Q: What surface does this 94-residue minibinder cover on its target, ditrans,polycis-undecaprenyl-diphosphate synthase from Pseudomonadota?

Target: MSGNSSLDDKLPQHIAIIMDGNGRWAENRGLARIEGHKAGVESVKEMIRCCLGKKIPCLSLFAFSSENWSRPVEEVNFLMGLFLDALRKEIAELNQHGVRMRFTGDRSQLSPVLQQQMSEAEALTEANQQLILNVVVNYGGKWDIVTAAKKMTKAVINGQLNLDDINEKTFSQFLDTSGLSEPDLFIRTSGELRISNFFLCQLAYTELYFTEVHWPDFNEYELDLALDSFSQRNRRFGQIASK

Starting binder: MESFDRLMMRLFMLADFMQSPYTEETKKAFRRLVKMTEEELEEAAEEYEEALEELEEDEDDEDAEEEVEEALEDLVNKAQLLAMGKEYEEKYYN

Predicted starting complex, target first:
Amino acid sequence: MSGNSSLDDKLPQHIAIIMDGNGRWAENRGLARIEGHKAGVESVKEMIRCCLGKKIPCLSLFAFSSENWSRPVEEVNFLMGLFLDALRKEIAELNQHGVRMRFTGDRSQLSPVLQQQMSEAEALTEANQQLILNVVVNYGGKWDIVTAAKKMTKAVINGQLNLDDINEKTFSQFLDTSGLSEPDLFIRTSGELRISNFFLCQLAYTELYFTEVHWPDFNEYELDLALDSFSQRNRRFGQIASK
Amino acid sequence: MESFDRLMMRLFMLADFMQSPYTEETKKAFRRLVKMTEEELEEAAEEYEEALEELEEDEDDEDAEEEVEEALEDLVNKAQLLAMGKEYEEKYYN
């Protein structure tokens, strides 16, 4: 047991990350873009190991925005199909490590077969308890809010919800992140100081951490810096902060 | 977590394609993915034939039956992916 009695810090329960800078990392080194992707994969693997080792139960990784849809839907379906094919082959290893897969984002434009494959992957890993890996694809915070409003309206019309019972808690149950705790730590790499239409409602009380390093350079040391920043804010919050 | 490499590479490539303009570089990258899918389909077909041979040796072998079902599912998925990729490639890159 490695208890540190001088450290009263609480670890975050849900880290959300915008993984920015793979392309710039490769470009700065005169490398092809695929080399930036390879290096970025190593960082994702390290973050998953860190979360498992530190017992941080939820990691959300922002892959791409619904606002960046510059390709025909047919191309996106093929590329998503390649991703889901790889995921299906990896289910046994995810289960072995106790990783639960979750997808967040607008899947309605994907073919019915791909939507079913996403739901199946979620179901096949849903009993895992070591880490929720929430892969955020084709997501927009404004889309999430509008969609939640539509779902809530339908629930009221269908008699499943009273209008007078609508509040922040009941509304959050219609967000695409329903069932996940709200993030307590947000990290964005590559020096951009903005949310970029990510988790708009979900980040309301989240500690925001921005770093200049590009995603391929974001390792355990960089994570520990972010965790120190989070811990320092928790200590101040637990004390009377006004002087 | 070496088994995660292929999964996350495909995710990053998808994200990159979503943000990229149409260029000769992205066209080449797409064609490589279609070619890779074709190669994986050939491998899946070989695995299916091997699974069938094992089942024919002992038709009551429940493990062999399960392997045939899994290999067939993989083969069908690869064929569907290849059809999608080739259809798009012929429509927009030829």

A: A largely helical, hydrophobic groove with charged edges. Binder helix 1 lies along it, while helices 2 and 3 cover one rim. All structures and binding outcomes here are computed, not measured. Each round makes swaps in the incumbent, the best design so far.

Q: Binder D16 salt-bridges target R33 and touches H37; binder E73 grazes target R88; binder L81 rests on target G81 and D85. Do D16->H, E73->A and L81->F leave the target bound more firmly?

A: No, far less firmly, by prediction. No reliable pose emerges, so the contacts cannot single out a culprit.

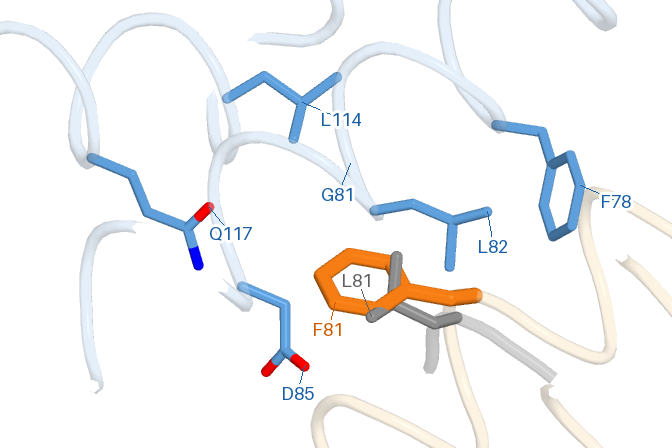
L81->F near target G81 and D85, with the old side chain gray, the new orange and target residues blue. Only one of the repeated predictions is pictured each time, with dashes for its possible hydrogen bonds; only those that persist from model to model count as bonds in the text.

Q: In helix 3, N77 hydrogen-bonds to target D85 and Q117. Could N77->T, with E73->R and L81->Q, weaken the interaction?

A: Yes, it likely does in the model. T77 only brushes those partners, R73 finds no steady contact, and Q81 meets target F78, G81 and L82. The cost cannot be assigned to one swap.

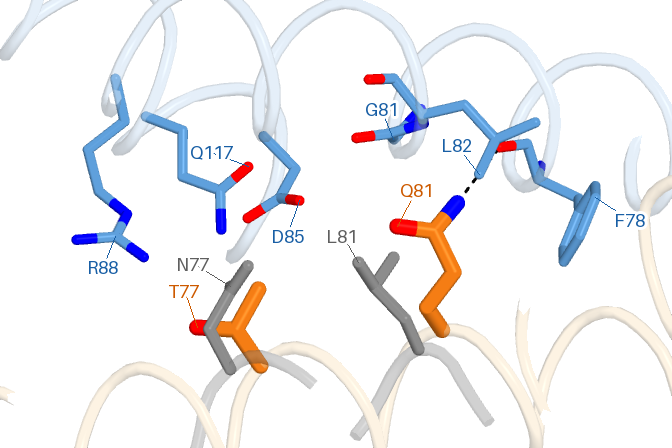
L81->Q and N77->T near target F78, D85 and Q117.

Q: M13 in helix 1 grazes target H37. Good or bad for binding: M13->F?

A: Neither, by prediction. The ring reaches target I34 and H37, but that packing apparently adds little, so M13 stays.

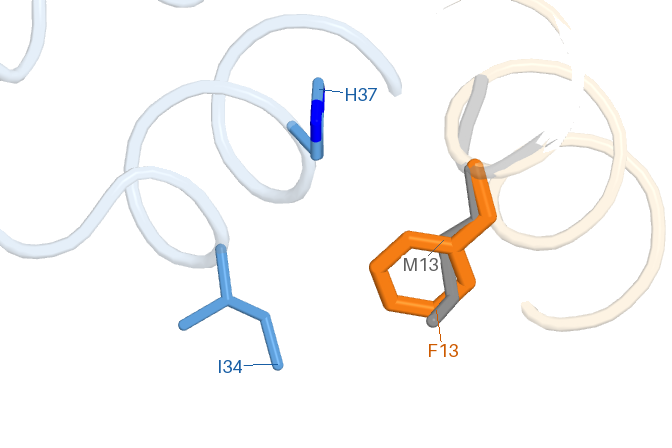
M13->F beside target I34 and H37.

Q: Predict the consequence of D16->T alone, replacing the partner of target R33.

A: Much weaker engagement is expected. Threonine hydrogen-bonds to target H37 but loses the salt bridge, suggesting that a neutral polar group cannot replace the charge.

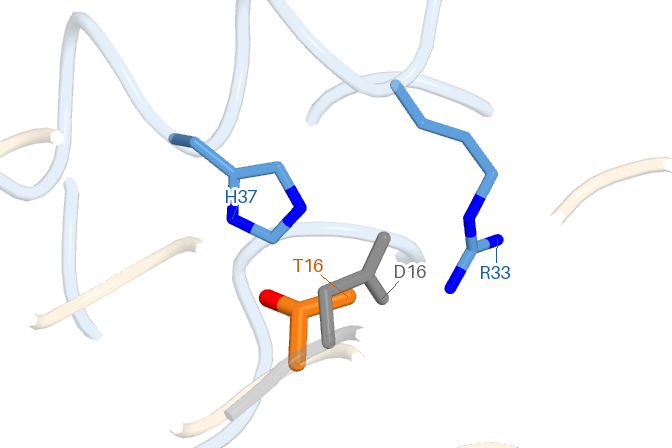
D16->T beside target R33 and H37.

Q: A15 in helix 1 just reaches target A63 and F64. True or false: A15->S would favor binding.

A: False; predicted binding is about the same. Serine hydrogen-bonds to the backbone of target A63, perhaps only repaying the cost of taking its hydroxyl out of water.

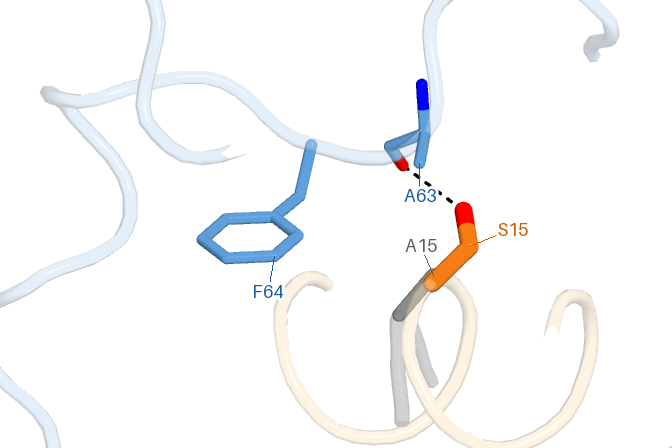
A15->S beside target A63 and F64.

Q: Q19, ending helix 1, touches target N68. Would you expect Q19->M to help?

A: No, modelled engagement seems unaffected. Methionine keeps that contact, so the amide appears dispensable.

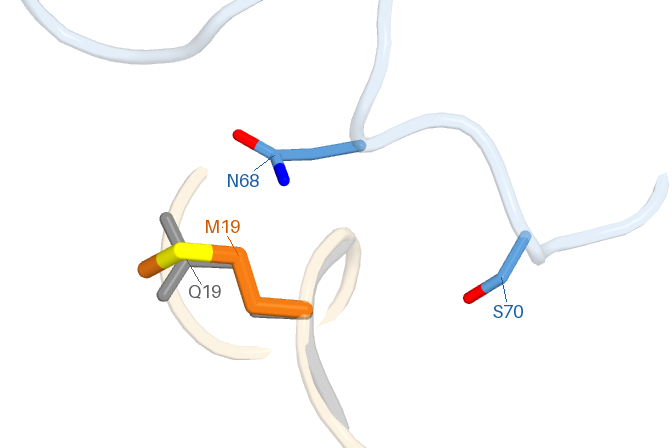
Q19->M near target N68 and S70.

Q: Binder F4 sits against target I48 and L94. In helix 2, L33 and V34 cover target F78, with L33 also on target L82. Do F4->W, L33->E and V34->E give a firmer hold?

A: No, a far weaker one is predicted, with no dependable pose. Charges on a greasy patch or an oversized ring could each be responsible.

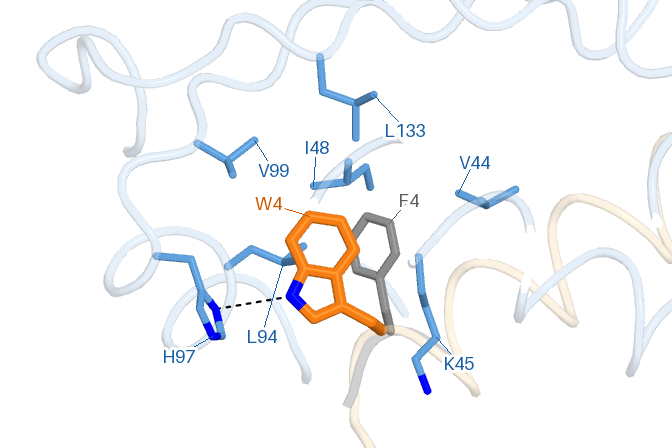
F4->W among target V44, I48, L94 and H97.

Q: Binder L7 nestles against target F83, A86 and L87, while binder Y93 has no steady partner. Could L7->Y and Y93->E, with Q19->M again, weaken the interaction?

A: Yes, greatly, the model suggests. Y7 and M19 keep the same neighbors, and E93 has none. Since Q19->M was neutral alone, suspicion falls on the other two, perhaps on tyrosine's bulk and hydroxyl in a hydrophobic pocket.

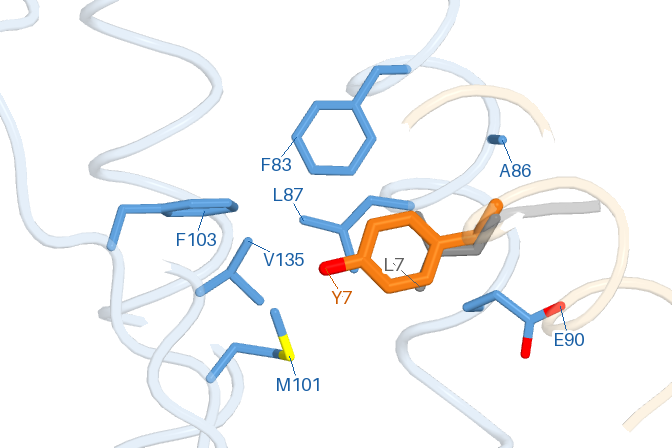
L7->Y among target F83, A86 and L87.

Q: F30 in helix 2 leans on target E75 and F78. Good or bad for binding: F30->M?

A: Good, by prediction, and this becomes the incumbent. Methionine keeps both contacts and reaches target L79. Its flexible chain may fit this rim better than a rigid ring.

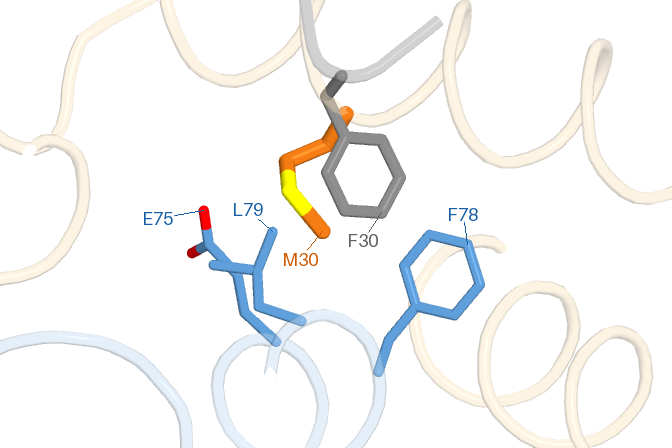
F30->M against target E75, F78 and L79.

Q: Binder L7 now also touches target E90, binder A15 still grazes target A63 and F64, and binder Y88 lies on target E74 and E75. Predict the consequence of L7->I, A15->M and Y88->V.

A: Stronger engagement is expected, and all three carry forward. I7 and V88 keep their predecessors' partners, while M15 reaches target M19 and A63. Binder Y22 and Y93 also gain hydrogen bonds to target R71. The overall fit may improve, but this round isolates no swap.

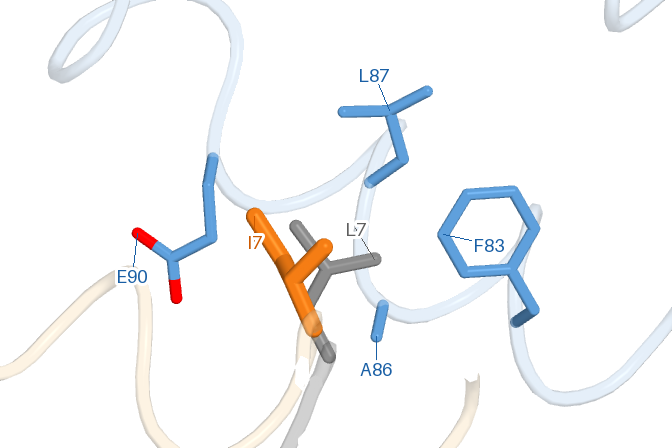
L7->I among target F83, A86, L87 and E90.

Q: R10 in helix 1 contacts target L82, F83 and A86, hydrogen-bonding to the L82 backbone and salt-bridging target D85. True or false: relative to the incumbent, R10->F would favor binding.

A: False; predicted binding hardly moves, and R10 stays. Phenylalanine keeps the packing without the polar bonds, so covering this surface may be what counts.

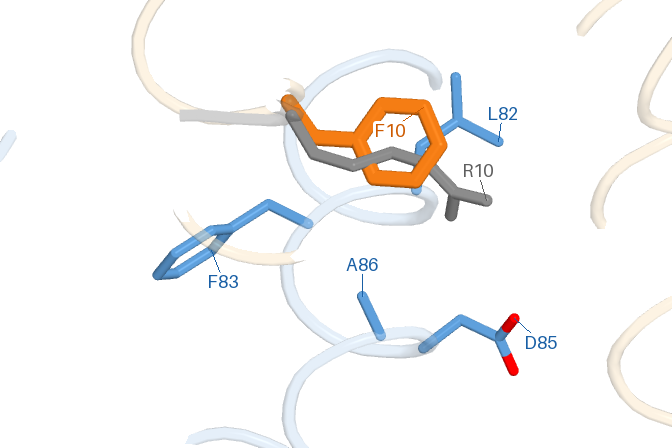
R10->F near target L82, F83, D85 and A86.

Q: Binder D16 holds target R33 and H37, binder L81 covers target G81 and D85, and binder K91 pairs with target E74. Would you expect D16->W, L81->K and K91->V to help?

A: No, they should badly hinder modelled engagement. No trustworthy pose remains. Removing two salt bridges is a plausible cause, consistent with D16->T, though added bulk or the new lysine may contribute.

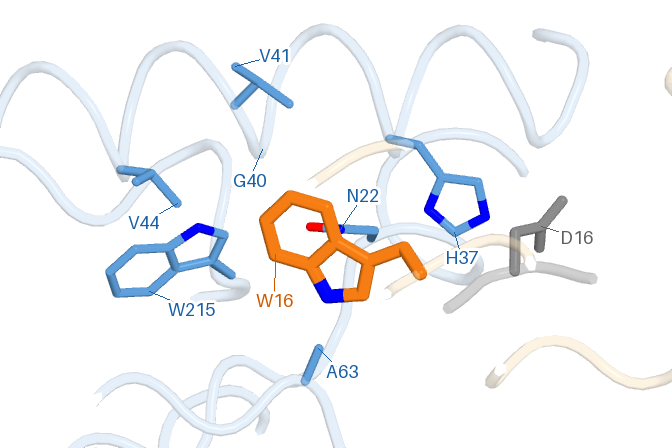
D16->W near target N22, H37 and W215.

Q: L11 in helix 1 fits against target A63, F83 and V135. Does L11->Q leave the target bound more firmly?

A: No, less firmly in the prediction. Glutamine keeps target A63 and F83 but loses V135. Its amide probably suits this nonpolar pocket poorly.

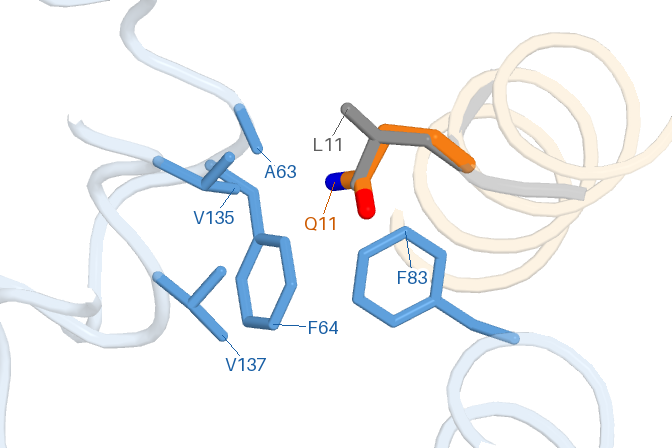
L11->Q among target A63, F83 and V135.

Q: Binder L33 now rests on target L82. Could L33->G weaken the interaction?

A: Yes, that is the prediction. Glycine scarcely reaches target F78 or L82. It removes hydrophobic cover and may also loosen helix 2.

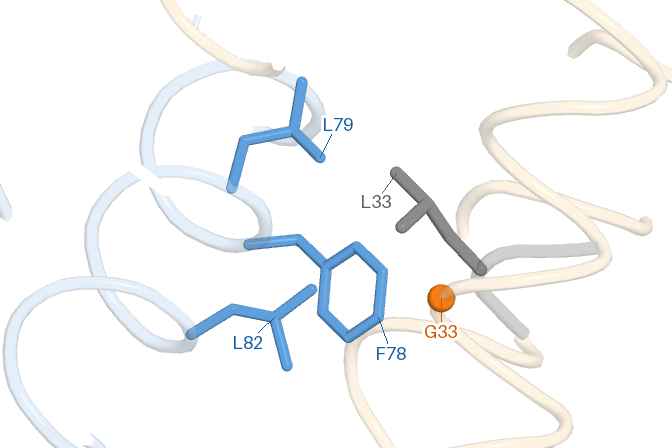
L33->G near target F78, L79 and L82.

Q: Binder N77 still hydrogen-bonds to target D85 and Q117. Good or bad for binding: N77->K?

A: Neither, as computed. Lysine gives up both bonds and lies against the like-charged target R88, which gains a salt bridge to binder D74. Either the bonds matter little or that pairing compensates.

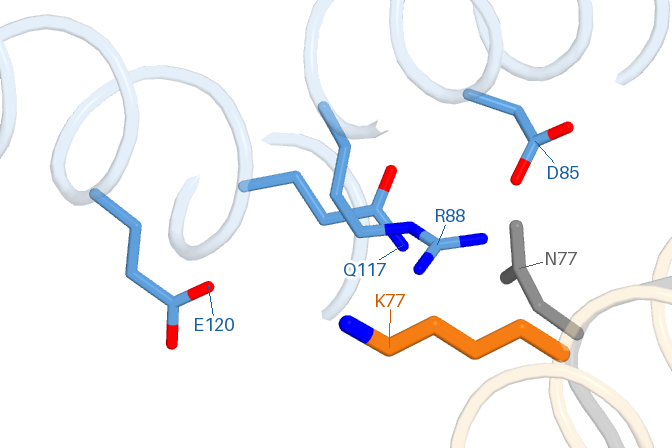
N77->K near target D85, R88 and Q117.

Q: Binder M15 touches target M19 and A63. Predict the consequence of reverting it, M15->A.

A: Probably no change in modelled engagement, so M15 stays. Alanine only skims target A63 and F64, which suggests that methionine's extra packing is not needed for the earlier gain.

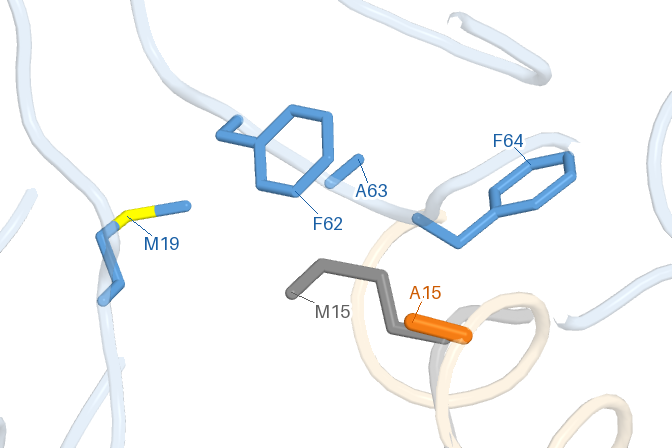
M15->A near target M19, A63 and F64.

Q: V88 in helix 3 lies on target E74 and E75. True or false: V88->F would favor binding.

A: False; predicted binding stays similar. The ring keeps both contacts and adds target F78, so this rim position seems tolerant of size.

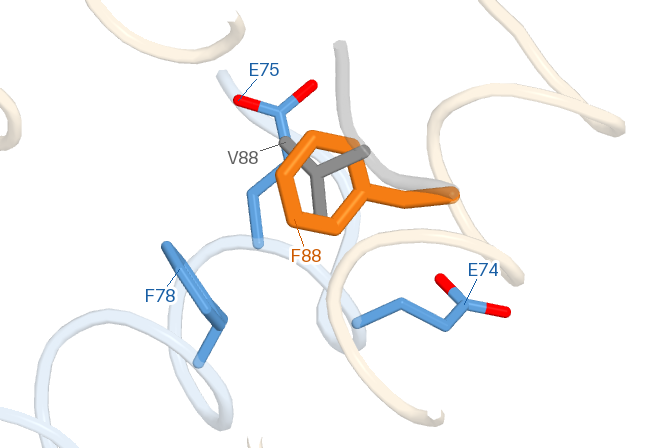
V88->F beside target E74, E75 and F78.

Q: Which design comes out best?

A: The one carrying L7->I, A15->M, F30->M and Y88->V. It has a confidently modelled interface and is predicted to bind far better than the start.

Final binder: MESFDRIMMRLFMLMDFMQSPYTEETKKAMRRLVKMTEEELEEAAEEYEEALEELEEDEDDEDAEEEVEEALEDLVNKAQLLAMGKEVEEKYYN

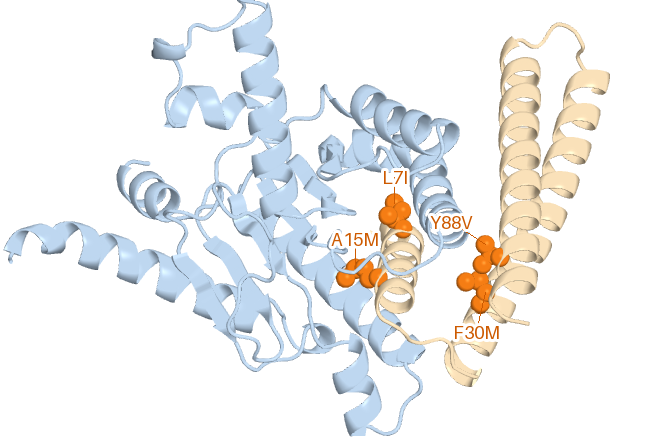
The final complex, with the target pale blue, the binder pale orange and side chains that differ from the start as orange spheres.

Q: What does this target want from a binder?

A: The predictions favor a hydrophobic face on helix 1, formed by F4, I7, M8, L11, F12 and L14. Of these, only L11 is probed alone, and leucine beats a polar amide there. They also favor an acid at binder position 16, facing target R33.

On the rim around target F78 and L82, they favor flexible methionine at binder position 30 and a hydrophobic side chain at 33. Binder positions 10, 13, 15, 19, 77 and 88 tolerate the single swaps tried, without benefit.

The predictions argue against removing D16's charge, making position 11 polar or stripping position 33. Less certainly, since these come in combinations, they disfavor larger rings at 4 and 7 and acids at 33 and 34.